Varying an antibody against a Mor transcription activator domain

A tyrosine sits on a helix with a lysine one turn away on either side, offering a binder an aromatic ring amid positive charge. It belongs to our target, a bacterial Mor transcription activator domain-containing protein. Every structure and outcome here is a model's prediction, and none has been measured.

Target sequence: MGYKQANKIFPVDLLNEIQNYVDGQYVYIPRKDGNQKMWGEVNRSKEIISKRNIEIFKKYNNGISVKELASMYYLSPKTIYKVIKKIKSSL

Starting antibody variable domains: VH: EVQLQQSGAELVKAGASVKLSCPASGLTSTFYLDHWVKQRPEQGLEWIGRIVPGNGNTKFDPKFQGKATITADTSSNTAYLQLSSLTSEDTAVYYCARVDPIDNAYWGQGTTLTVSS VL: DIQMTQSSSSFSVSLGDRVTITCKATEDVRGFLAWYQQKPGSAPRLLISGANTLETGVPSRFSGSGSGKDYTLSITSLQTEDVATYYCQQNLDQEFTFGGGTKLEIK

Predicted structure:
């Protein structure tokens, strides 16, 4: 899965407010109830997560430990293992 | 298609060191790990350690820390296992195994090491 | 470090039997679990990766299952060529730790 660039999704004022809470990190934005027409935003979120996950997988294959990857990407070790397992199964 | 042709049998005296080789031929994978595995006569498989040949990163089973050294030469597509301070407990067959990122595994035929007193 | 235990060191089996081999890890290996077959004088052969993914060229009578710490290899109709020693192996965080092995012998 990939990630979306926040500056291409949010107005600058909203992005500035979001950065008071989360800055320089990956976040998940839950779907609104009944918002079926955000398909384009779902696809861009998948692109952002996919790019991150590919980077994680490449680093893992270069010998970076799961503990180090968890620290580098601000993710749990469980999430790192899920990413690795998912990419293996999709190849 | 990938073939690991391990070096021949070795007979070495206790206290010496030995270096076993595992040249690979065939397919070119961008990323892979080279593992070394020990099997004593009529015993199970014991993982020794592995190397990422592209950058030299290694990881070892704690039992082999200080006993084993793993290196690789990417220009010759060869992994090496060096064992130091040999004892009779080191008498075994040593396998190399190459594993790609999606868990395909390619095994060498094994090298028999006999440690004599 | 993670230890892998196969409770039975050997089974006496008959052709056509359904055989089940078990493997227990000391820690959750999260499905990073493989099964290997080894015949005398030969290198181990990978049968199953990711706990349940059958490798190319492995007969469909082989299957793997399990999660967490507990995993199983099944052979649904034993053939003569299946007489071998079977090892489980964890590969969490690029490790390669084997169980003690389970040898199948014909009655």
């Amino acid at each position: 899965m990939g990630y979306k660039q926040a500056n291409k999704i949010f107005p600058v004022d909203l992005l500035n407010e979001i950065q008071n809470y989360v800055d320089g990190q990956y976040v998940y934005i839950p779907r609104k109830d009944g918002n079926q027409k955000m398909w384009g935003e779902v696809n861009r979120s998948k692109e952002i997560i996919s790019k991150r996950n590919i980077e994680i997988f490449k680093k893992y294959n270069n010998g970076i430990s799961v503990k180090e990857l968890a620290s580098m990407y601000y993710l749990s070790p469980k999430t790192i293992y899920k990413v690795i397992k998912k990419i293996k199964s999709s190849l | 298609e990938v073939q690991l042709q391990q070096s021949g049998a070795e007979l070495v005296k206790a206290g010496a060191s030995v270096k076993l080789s595992c040249p690979a031929s065939g397919l070119t994978s961008t990323f892979y790990l080279d593992h070394w595995v020990k099997q004593r006569p009529e015993q199970g498989l014991e993982w020794i350690g592995r190397i990422v040949p592209g950058n030299g990163n290694t990881k070892f089973d704690p039992k082999f820390q200080g006993k084993a050294t793993i290196t690789a030469d990417t220009s010759s597509n060869t992994a090496y296992l060096q064992l130091s301070s040999l004892t009779s407990e080191d008498t075994a067959v040593y396998y190399c195994a190459r594993v790609d990122p999606i868990d395909n595994a390619y095994w060498g035929q094994g090298t028999t090491l006999t440690v004599s007193s | 470090d993670i230890q892998m235990t196969q409770s039975s060191s050997s089974f006496s089996v008959s052709l056509g039997d359904r055989v089940t081999i078990t493997c227990k890890a000391t820690e959750d290996v999260r499905g990073f679990l493989a099964w290997y077959q080894q015949k005398p004088g030969s290198a181990p052969r990978l049968l199953i990766s990711g706990a349940n993914t059958l490798e190319t060229g492995v007969p469909s009578r082989f299957s793997g299952s399990g999660s967490g710490k507990d995993y199983t290899l099944s052979i649904t109709s034993l053939q003569t060529e299946d007489v071998a020693t079977y090892y489980c192996q964890q590969n969490l965080d690029q490790e390669f730790t084997f169980g003690g092995g389970t040898k199948l012998e014909i009655k």

Numbering runs sequentially along each chain. Antibody residues are marked heavy-chain or light-chain, and the partners they touch belong to the target. Each variant is compared with the parent, the best design so far.

1. Heavy-chain Pro101 rests against Phe57 and Asn61. Light-chain Arg30 lies along Lys78 and Tyr81, with a backbone hydrogen bond to Lys85. How do proline 101 to aspartate and arginine 30 to methionine affect recognition? Result: Predicted recognition suffers greatly. No reliable pose emerges. Aspartate may suit the aromatic Phe57 poorly, but either replacement could be responsible.

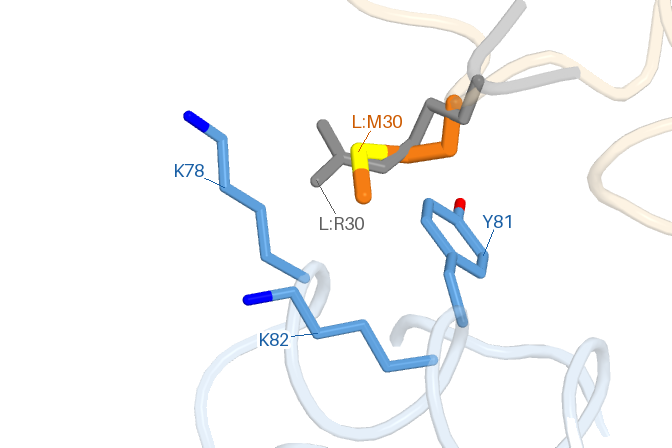
Light-chain arginine 30 to methionine near Lys78 and Tyr81, with the old side chain gray, the new orange and the target blue. Throughout, dashed lines are the polar contacts of just the one model drawn; a bond that most other predictions lack is treated as absent in the text.

2. Light-chain Asp93 touches Val66 and hydrogen-bonds to its backbone. Is aspartate 93 to tyrosine an upgrade or a downgrade? Result: A large predicted downgrade. The model finds no convincing pose. A bulky ring probably cannot reproduce the short carboxylate's bond.

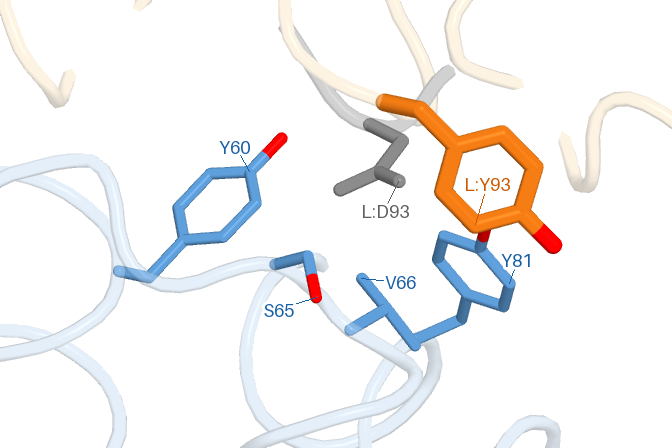
Light-chain aspartate 93 to tyrosine, overlaid on the earlier pose near Ser65 and Val66.

3. Light-chain Gly31 grazes Lys85, while light-chain Phe32 packs against Tyr81, Ile84 and Lys85. What is the net effect of glycine 31 to alanine with phenylalanine 32 to proline? Result: A large net loss in predicted binding. The pose is uncertain. The pair removes a ring and restricts the loop's backbone, and either could matter.

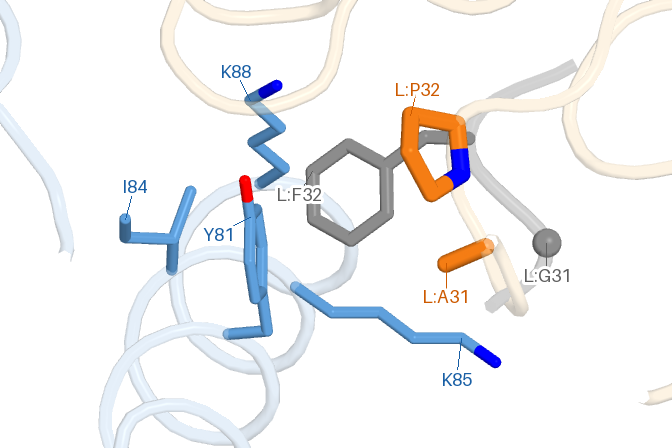
Light-chain glycine 31 to alanine and phenylalanine 32 to proline near Tyr81, Ile84 and Lys85.

4. Light-chain Phe32 shares Tyr81 with light-chain Leu92. Are phenylalanine 32 to serine and leucine 92 to phenylalanine likely to reinforce the interaction? Result: No, it is predicted to be undermined. No dependable pose appears. Perhaps a ring added at one position cannot replace a ring lost at the other.

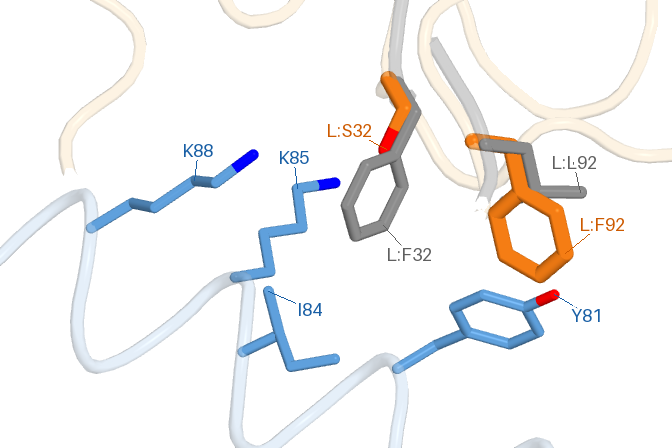
Light-chain phenylalanine 32 to serine and leucine 92 to phenylalanine, overlaid on the earlier pose near Tyr81 and Ile84.

5. Light-chain Leu92 leans on Tyr81. Does leucine 92 to tyrosine, alone, give tighter binding? Result: No, predicted binding is far looser. The model cannot place the antibody confidently. This spot may favor a compact, nonpolar side chain.

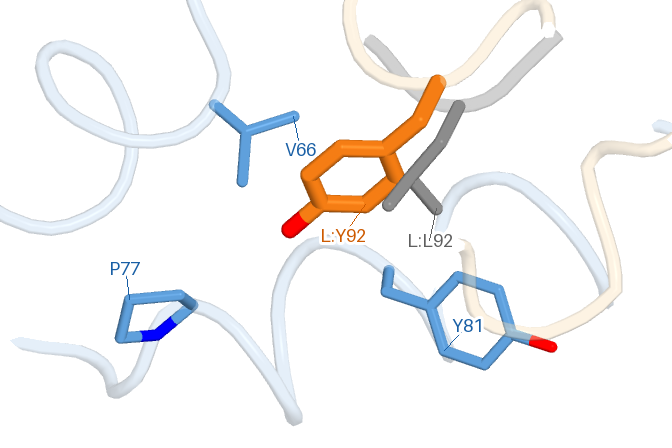
Light-chain leucine 92 to tyrosine near Val66 and Tyr81.

6. Heavy-chain Asn104, in CDR-H3, has no lasting target contact. Does asparagine 104 to arginine make a stronger binder, a weaker one, or no change? Result: A stronger binder, by prediction, and our new parent. Arginine also stays clear of the target, so contacts do not explain the gain.

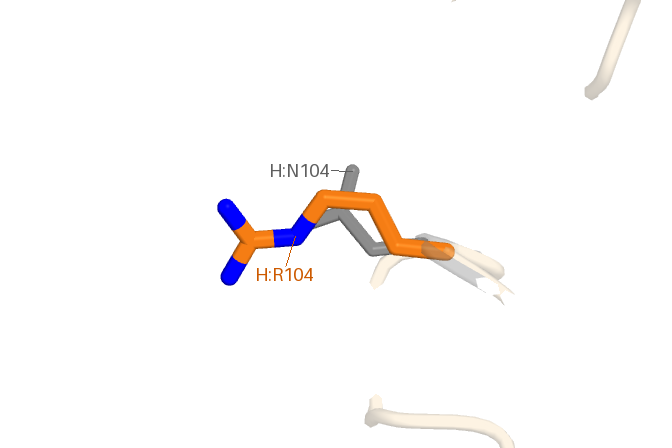
Heavy-chain asparagine 104 to arginine, with no target residue close enough to draw.

7. Heavy-chain Asn55 hydrogen-bonds to the backbone of Asn62, and light-chain Arg30 reaches Lys78, Tyr81 and Lys85. What do asparagine 55 to glutamine and arginine 30 to lysine do to recognition? Result: Predicted recognition suffers. Glutamine touches Asn62 without the hydrogen bond, and lysine loses Lys78. Either loss could explain it, conservative though both replacements look.

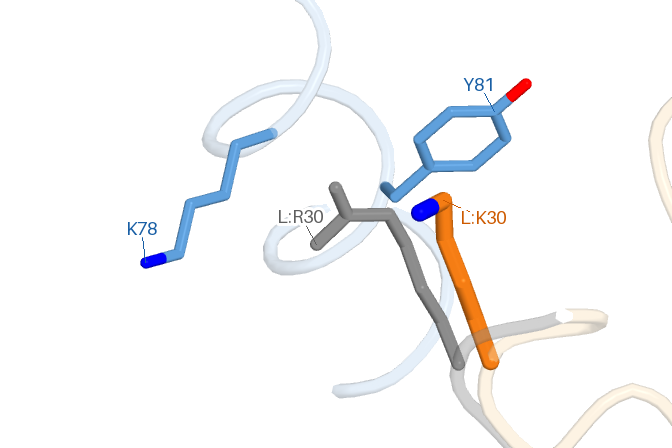
Light-chain arginine 30 to lysine near Lys78 and Tyr81.

8. Light-chain Arg30 has those same partners, while light-chain Glu95 has no steady one. Is arginine 30 to tyrosine with glutamate 95 to arginine an upgrade or a downgrade? Result: A predicted upgrade, and both are carried forward. Tyrosine packs against Lys78 and Tyr81 but gives up the backbone bond to Lys85; the new arginine finds no partner. An uncharged ring may suit this lysine-rich helix, though neither replacement is tested alone.

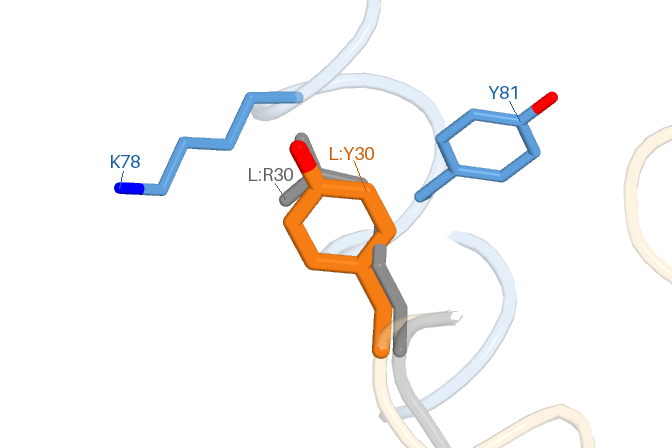
Light-chain arginine 30 to tyrosine near Lys78 and Tyr81.

9. Heavy-chain Pro101 sits against Phe57 and Asn61. What is the net effect of proline 101 to glutamine? Result: A large net loss in predicted binding. The antibody shifts, glutamine only brushes Lys88 and Leu91, and heavy-chain Phe31 leaves Asn61 and Asn62. Proline probably supplies both nonpolar packing and loop shape.

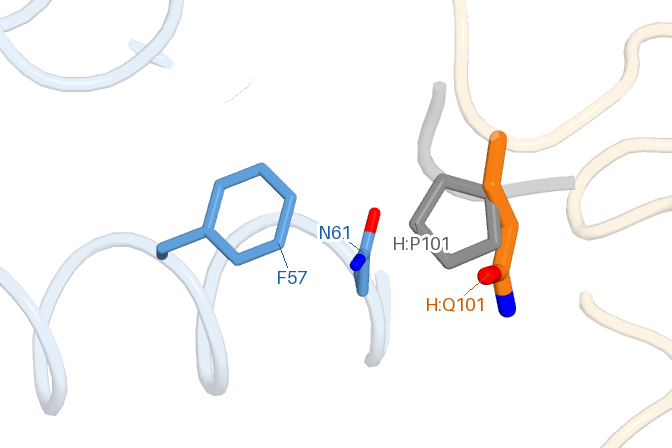
Heavy-chain proline 101 to glutamine near Phe57 and Asn61.

10. Light-chain Asp93 now touches Ser65 as well as Val66, keeping its hydrogen bond. Is aspartate 93 to threonine likely to reinforce the interaction? Result: No, the model expects it to weaken. The pose moves, threonine meets Lys67, and heavy-chain Pro101 loses its partners, although salt bridges to Glu68 and Lys88 appear elsewhere. Aspartate's bond may hold the antibody in register.

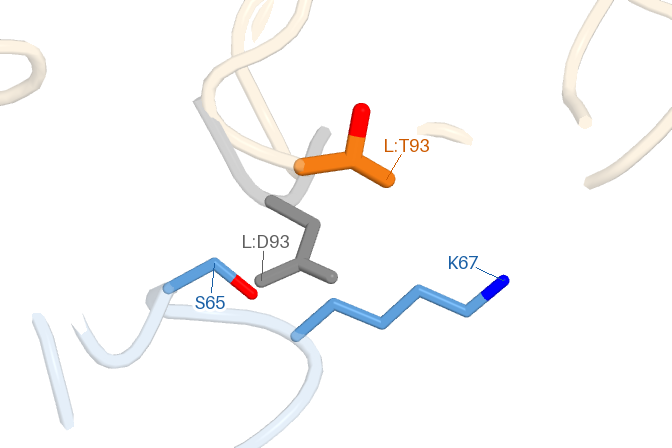
Light-chain aspartate 93 to threonine near Ser65 and Lys67, with the old binder overlaid on the new pose.

11. Heavy-chain Gly54 makes no consistent target contact. Does glycine 54 to arginine give tighter binding? Result: No, predicted binding is about as tight, so the parent stays. Arginine merely skims Asn62, suggesting room at the edge but little to grip.

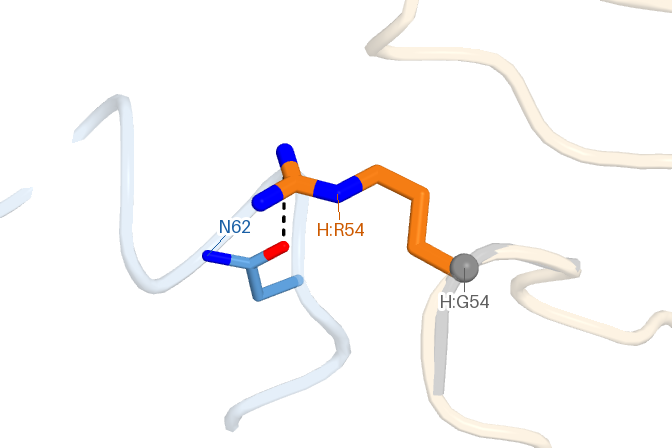
Heavy-chain glycine 54 to arginine near Asn62, with the old binder overlaid on the new pose.

12. Heavy-chain Asn57 lies against Gly63 in this parent. Where does asparagine 57 to arginine belong: stronger, weaker or unchanged? Result: Essentially no predicted change, and the parent stays. Arginine makes the same contact, which probably asks little of a side chain.

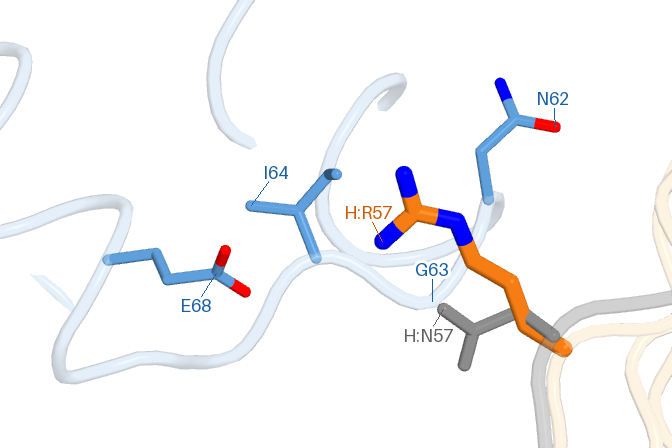
Heavy-chain asparagine 57 to arginine near Asn62 and Gly63.

13. Heavy-chain Asn55 bonds to Asn62's backbone, and light-chain Tyr30 covers Lys78 and Tyr81. How does recognition respond to asparagine 55 to tyrosine with tyrosine 30 to glutamate? Result: Predicted recognition suffers. Glutamate forms salt bridges with Lys78 and Lys85, but the new tyrosine touches Asn62 without bonding, and heavy-chain Phe31 loses its contacts. The added charge pairs may not repay these losses.

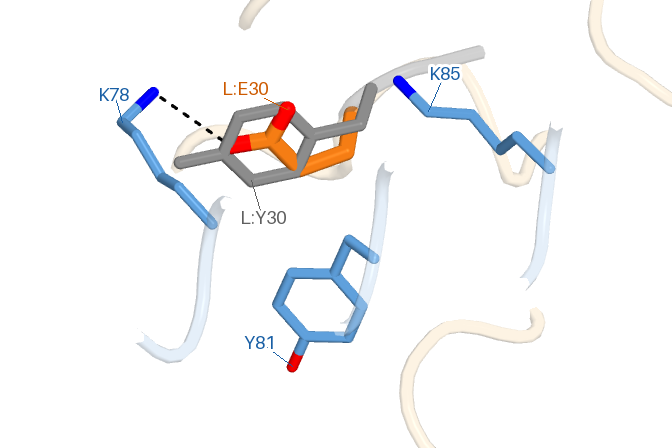
Light-chain tyrosine 30 to glutamate near Lys78, Tyr81 and Lys85.

14. Heavy-chain Pro101 meets Phe57 and Asn61; light-chain Phe32 spans Tyr81, Ile84 and Lys85. Is proline 101 to glutamate with phenylalanine 32 to leucine an upgrade or a downgrade? Result: A large predicted downgrade. In a shifted pose, glutamate scarcely reaches the target, and leucine trades Ile84 and Lys85 for Val66. Two packing points seem disturbed at once.

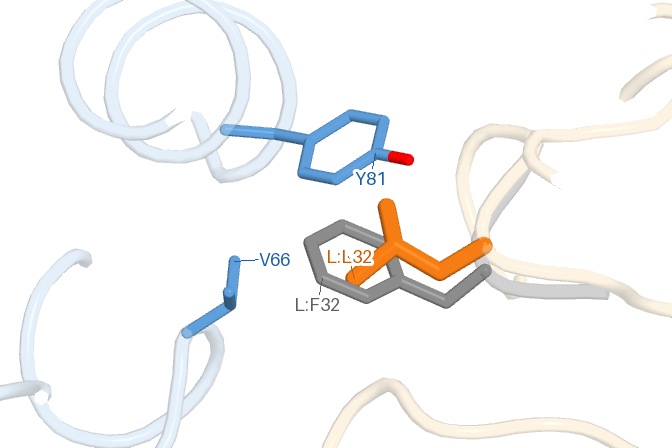
Light-chain phenylalanine 32 to leucine near Val66 and Tyr81, with the old binder overlaid on the new pose.

15. Light-chain Leu92 touches Tyr81, and light-chain Asp93 holds Ser65 and Val66. What is the net effect of leucine 92 to aspartate with aspartate 93 to tyrosine? Result: A large net loss in predicted binding. The new residues hydrogen-bond to Tyr60 and Asn61 respectively, but light-chain Gln94 loses its backbone bond to Tyr60. The original contacts presumably suit this loop better.

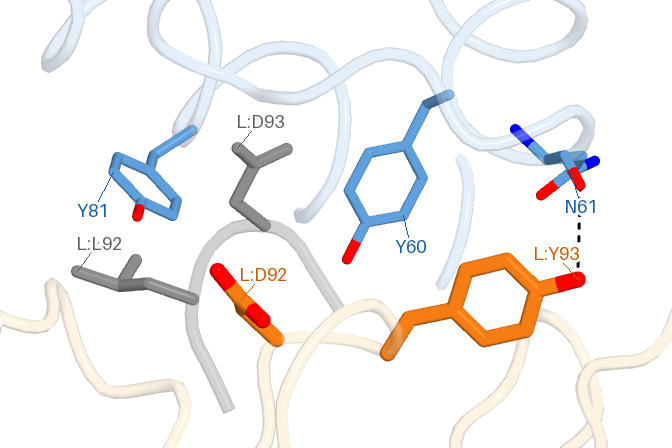
Light-chain leucine 92 to aspartate and aspartate 93 to tyrosine near Tyr60, Asn61 and Tyr81, with the old binder overlaid on the new pose.

16. Heavy-chain Phe31 rests on Asn61 and Asn62, while light-chain Glu55 has no stable target contact. Are phenylalanine 31 to serine and glutamate 55 to glutamine likely to reinforce the interaction? Result: Yes, it is predicted to be reinforced, and both enter the parent. Serine just grazes Asn61, and glutamine stays out of contact. A small polar group may suit these asparagines, but the credit cannot be divided.

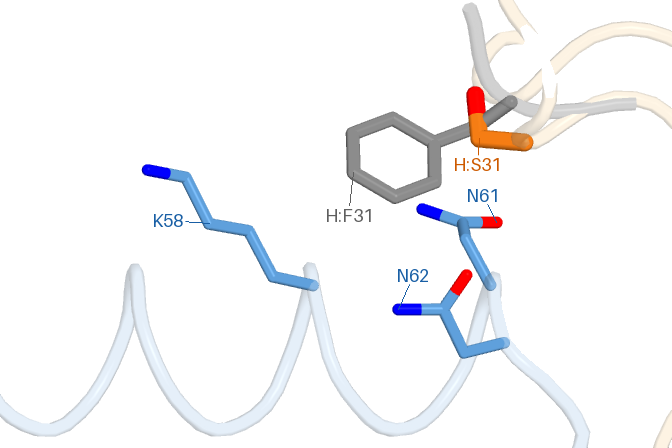
Heavy-chain phenylalanine 31 to serine near Asn61 and Asn62.

17. Light-chain Phe32 still spans Tyr81, Ile84 and Lys85, and light-chain Asn91 brushes Tyr60. Does phenylalanine 32 to tyrosine with asparagine 91 to methionine give tighter binding? Result: No, predicted binding is far looser. Tyrosine keeps the packing and adds hydrogen bonds to the backbones of Tyr81 and Lys85, while methionine still brushes Tyr60. The contacts leave this loss unexplained.

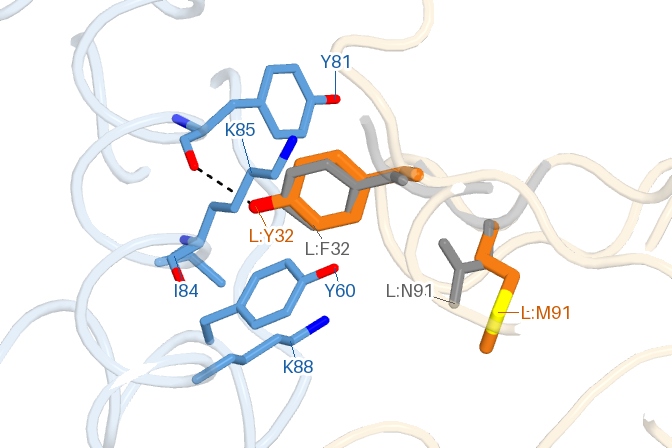
Light-chain phenylalanine 32 to tyrosine and asparagine 91 to methionine near Tyr60, Tyr81 and Lys85.

The best design is variant 16, carrying heavy-chain Ser31 and Arg104 and light-chain Tyr30, Gln55 and Arg95. It is predicted to bind far better than the start, with moderate confidence in the modelled interface.

Final sequences: VH: EVQLQQSGAELVKAGASVKLSCPASGLTSTSYLDHWVKQRPEQGLEWIGRIVPGNGNTKFDPKFQGKATITADTSSNTAYLQLSSLTSEDTAVYYCARVDPIDRAYWGQGTTLTVSS VL: DIQMTQSSSSFSVSLGDRVTITCKATEDVYGFLAWYQQKPGSAPRLLISGANTLQTGVPSRFSGSGSGKDYTLSITSLQTEDVATYYCQQNLDQRFTFGGGTKLEIK

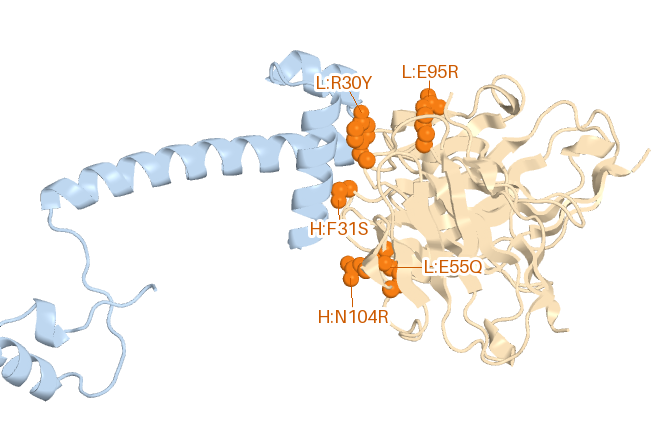
The final complex, target pale blue and binder pale orange, with side chains that differ from the start as orange spheres.

What does this target want? The predictions favor aromatic and nonpolar cover for Tyr81, from light-chain Tyr30, Phe32 and Leu92. They favor short hydrogen-bonding side chains at exposed backbone: light-chain Asp93 at Val66 and heavy-chain Asn55 at Asn62. Heavy-chain Pro101 should stay against Phe57 and Asn61. Heavy-chain Asp103 pairs with Lys88 and light-chain Gln94 bonds to Tyr60, though neither is varied here.

The predictions argue against polar replacements for that proline, rings at light-chain 92 or 93, and disturbing light-chain Phe32, although it is only ever changed alongside another residue. Extra salt bridges and hydrogen bonds do not guarantee an improvement, and every predicted gain includes a replacement with no steady target contact.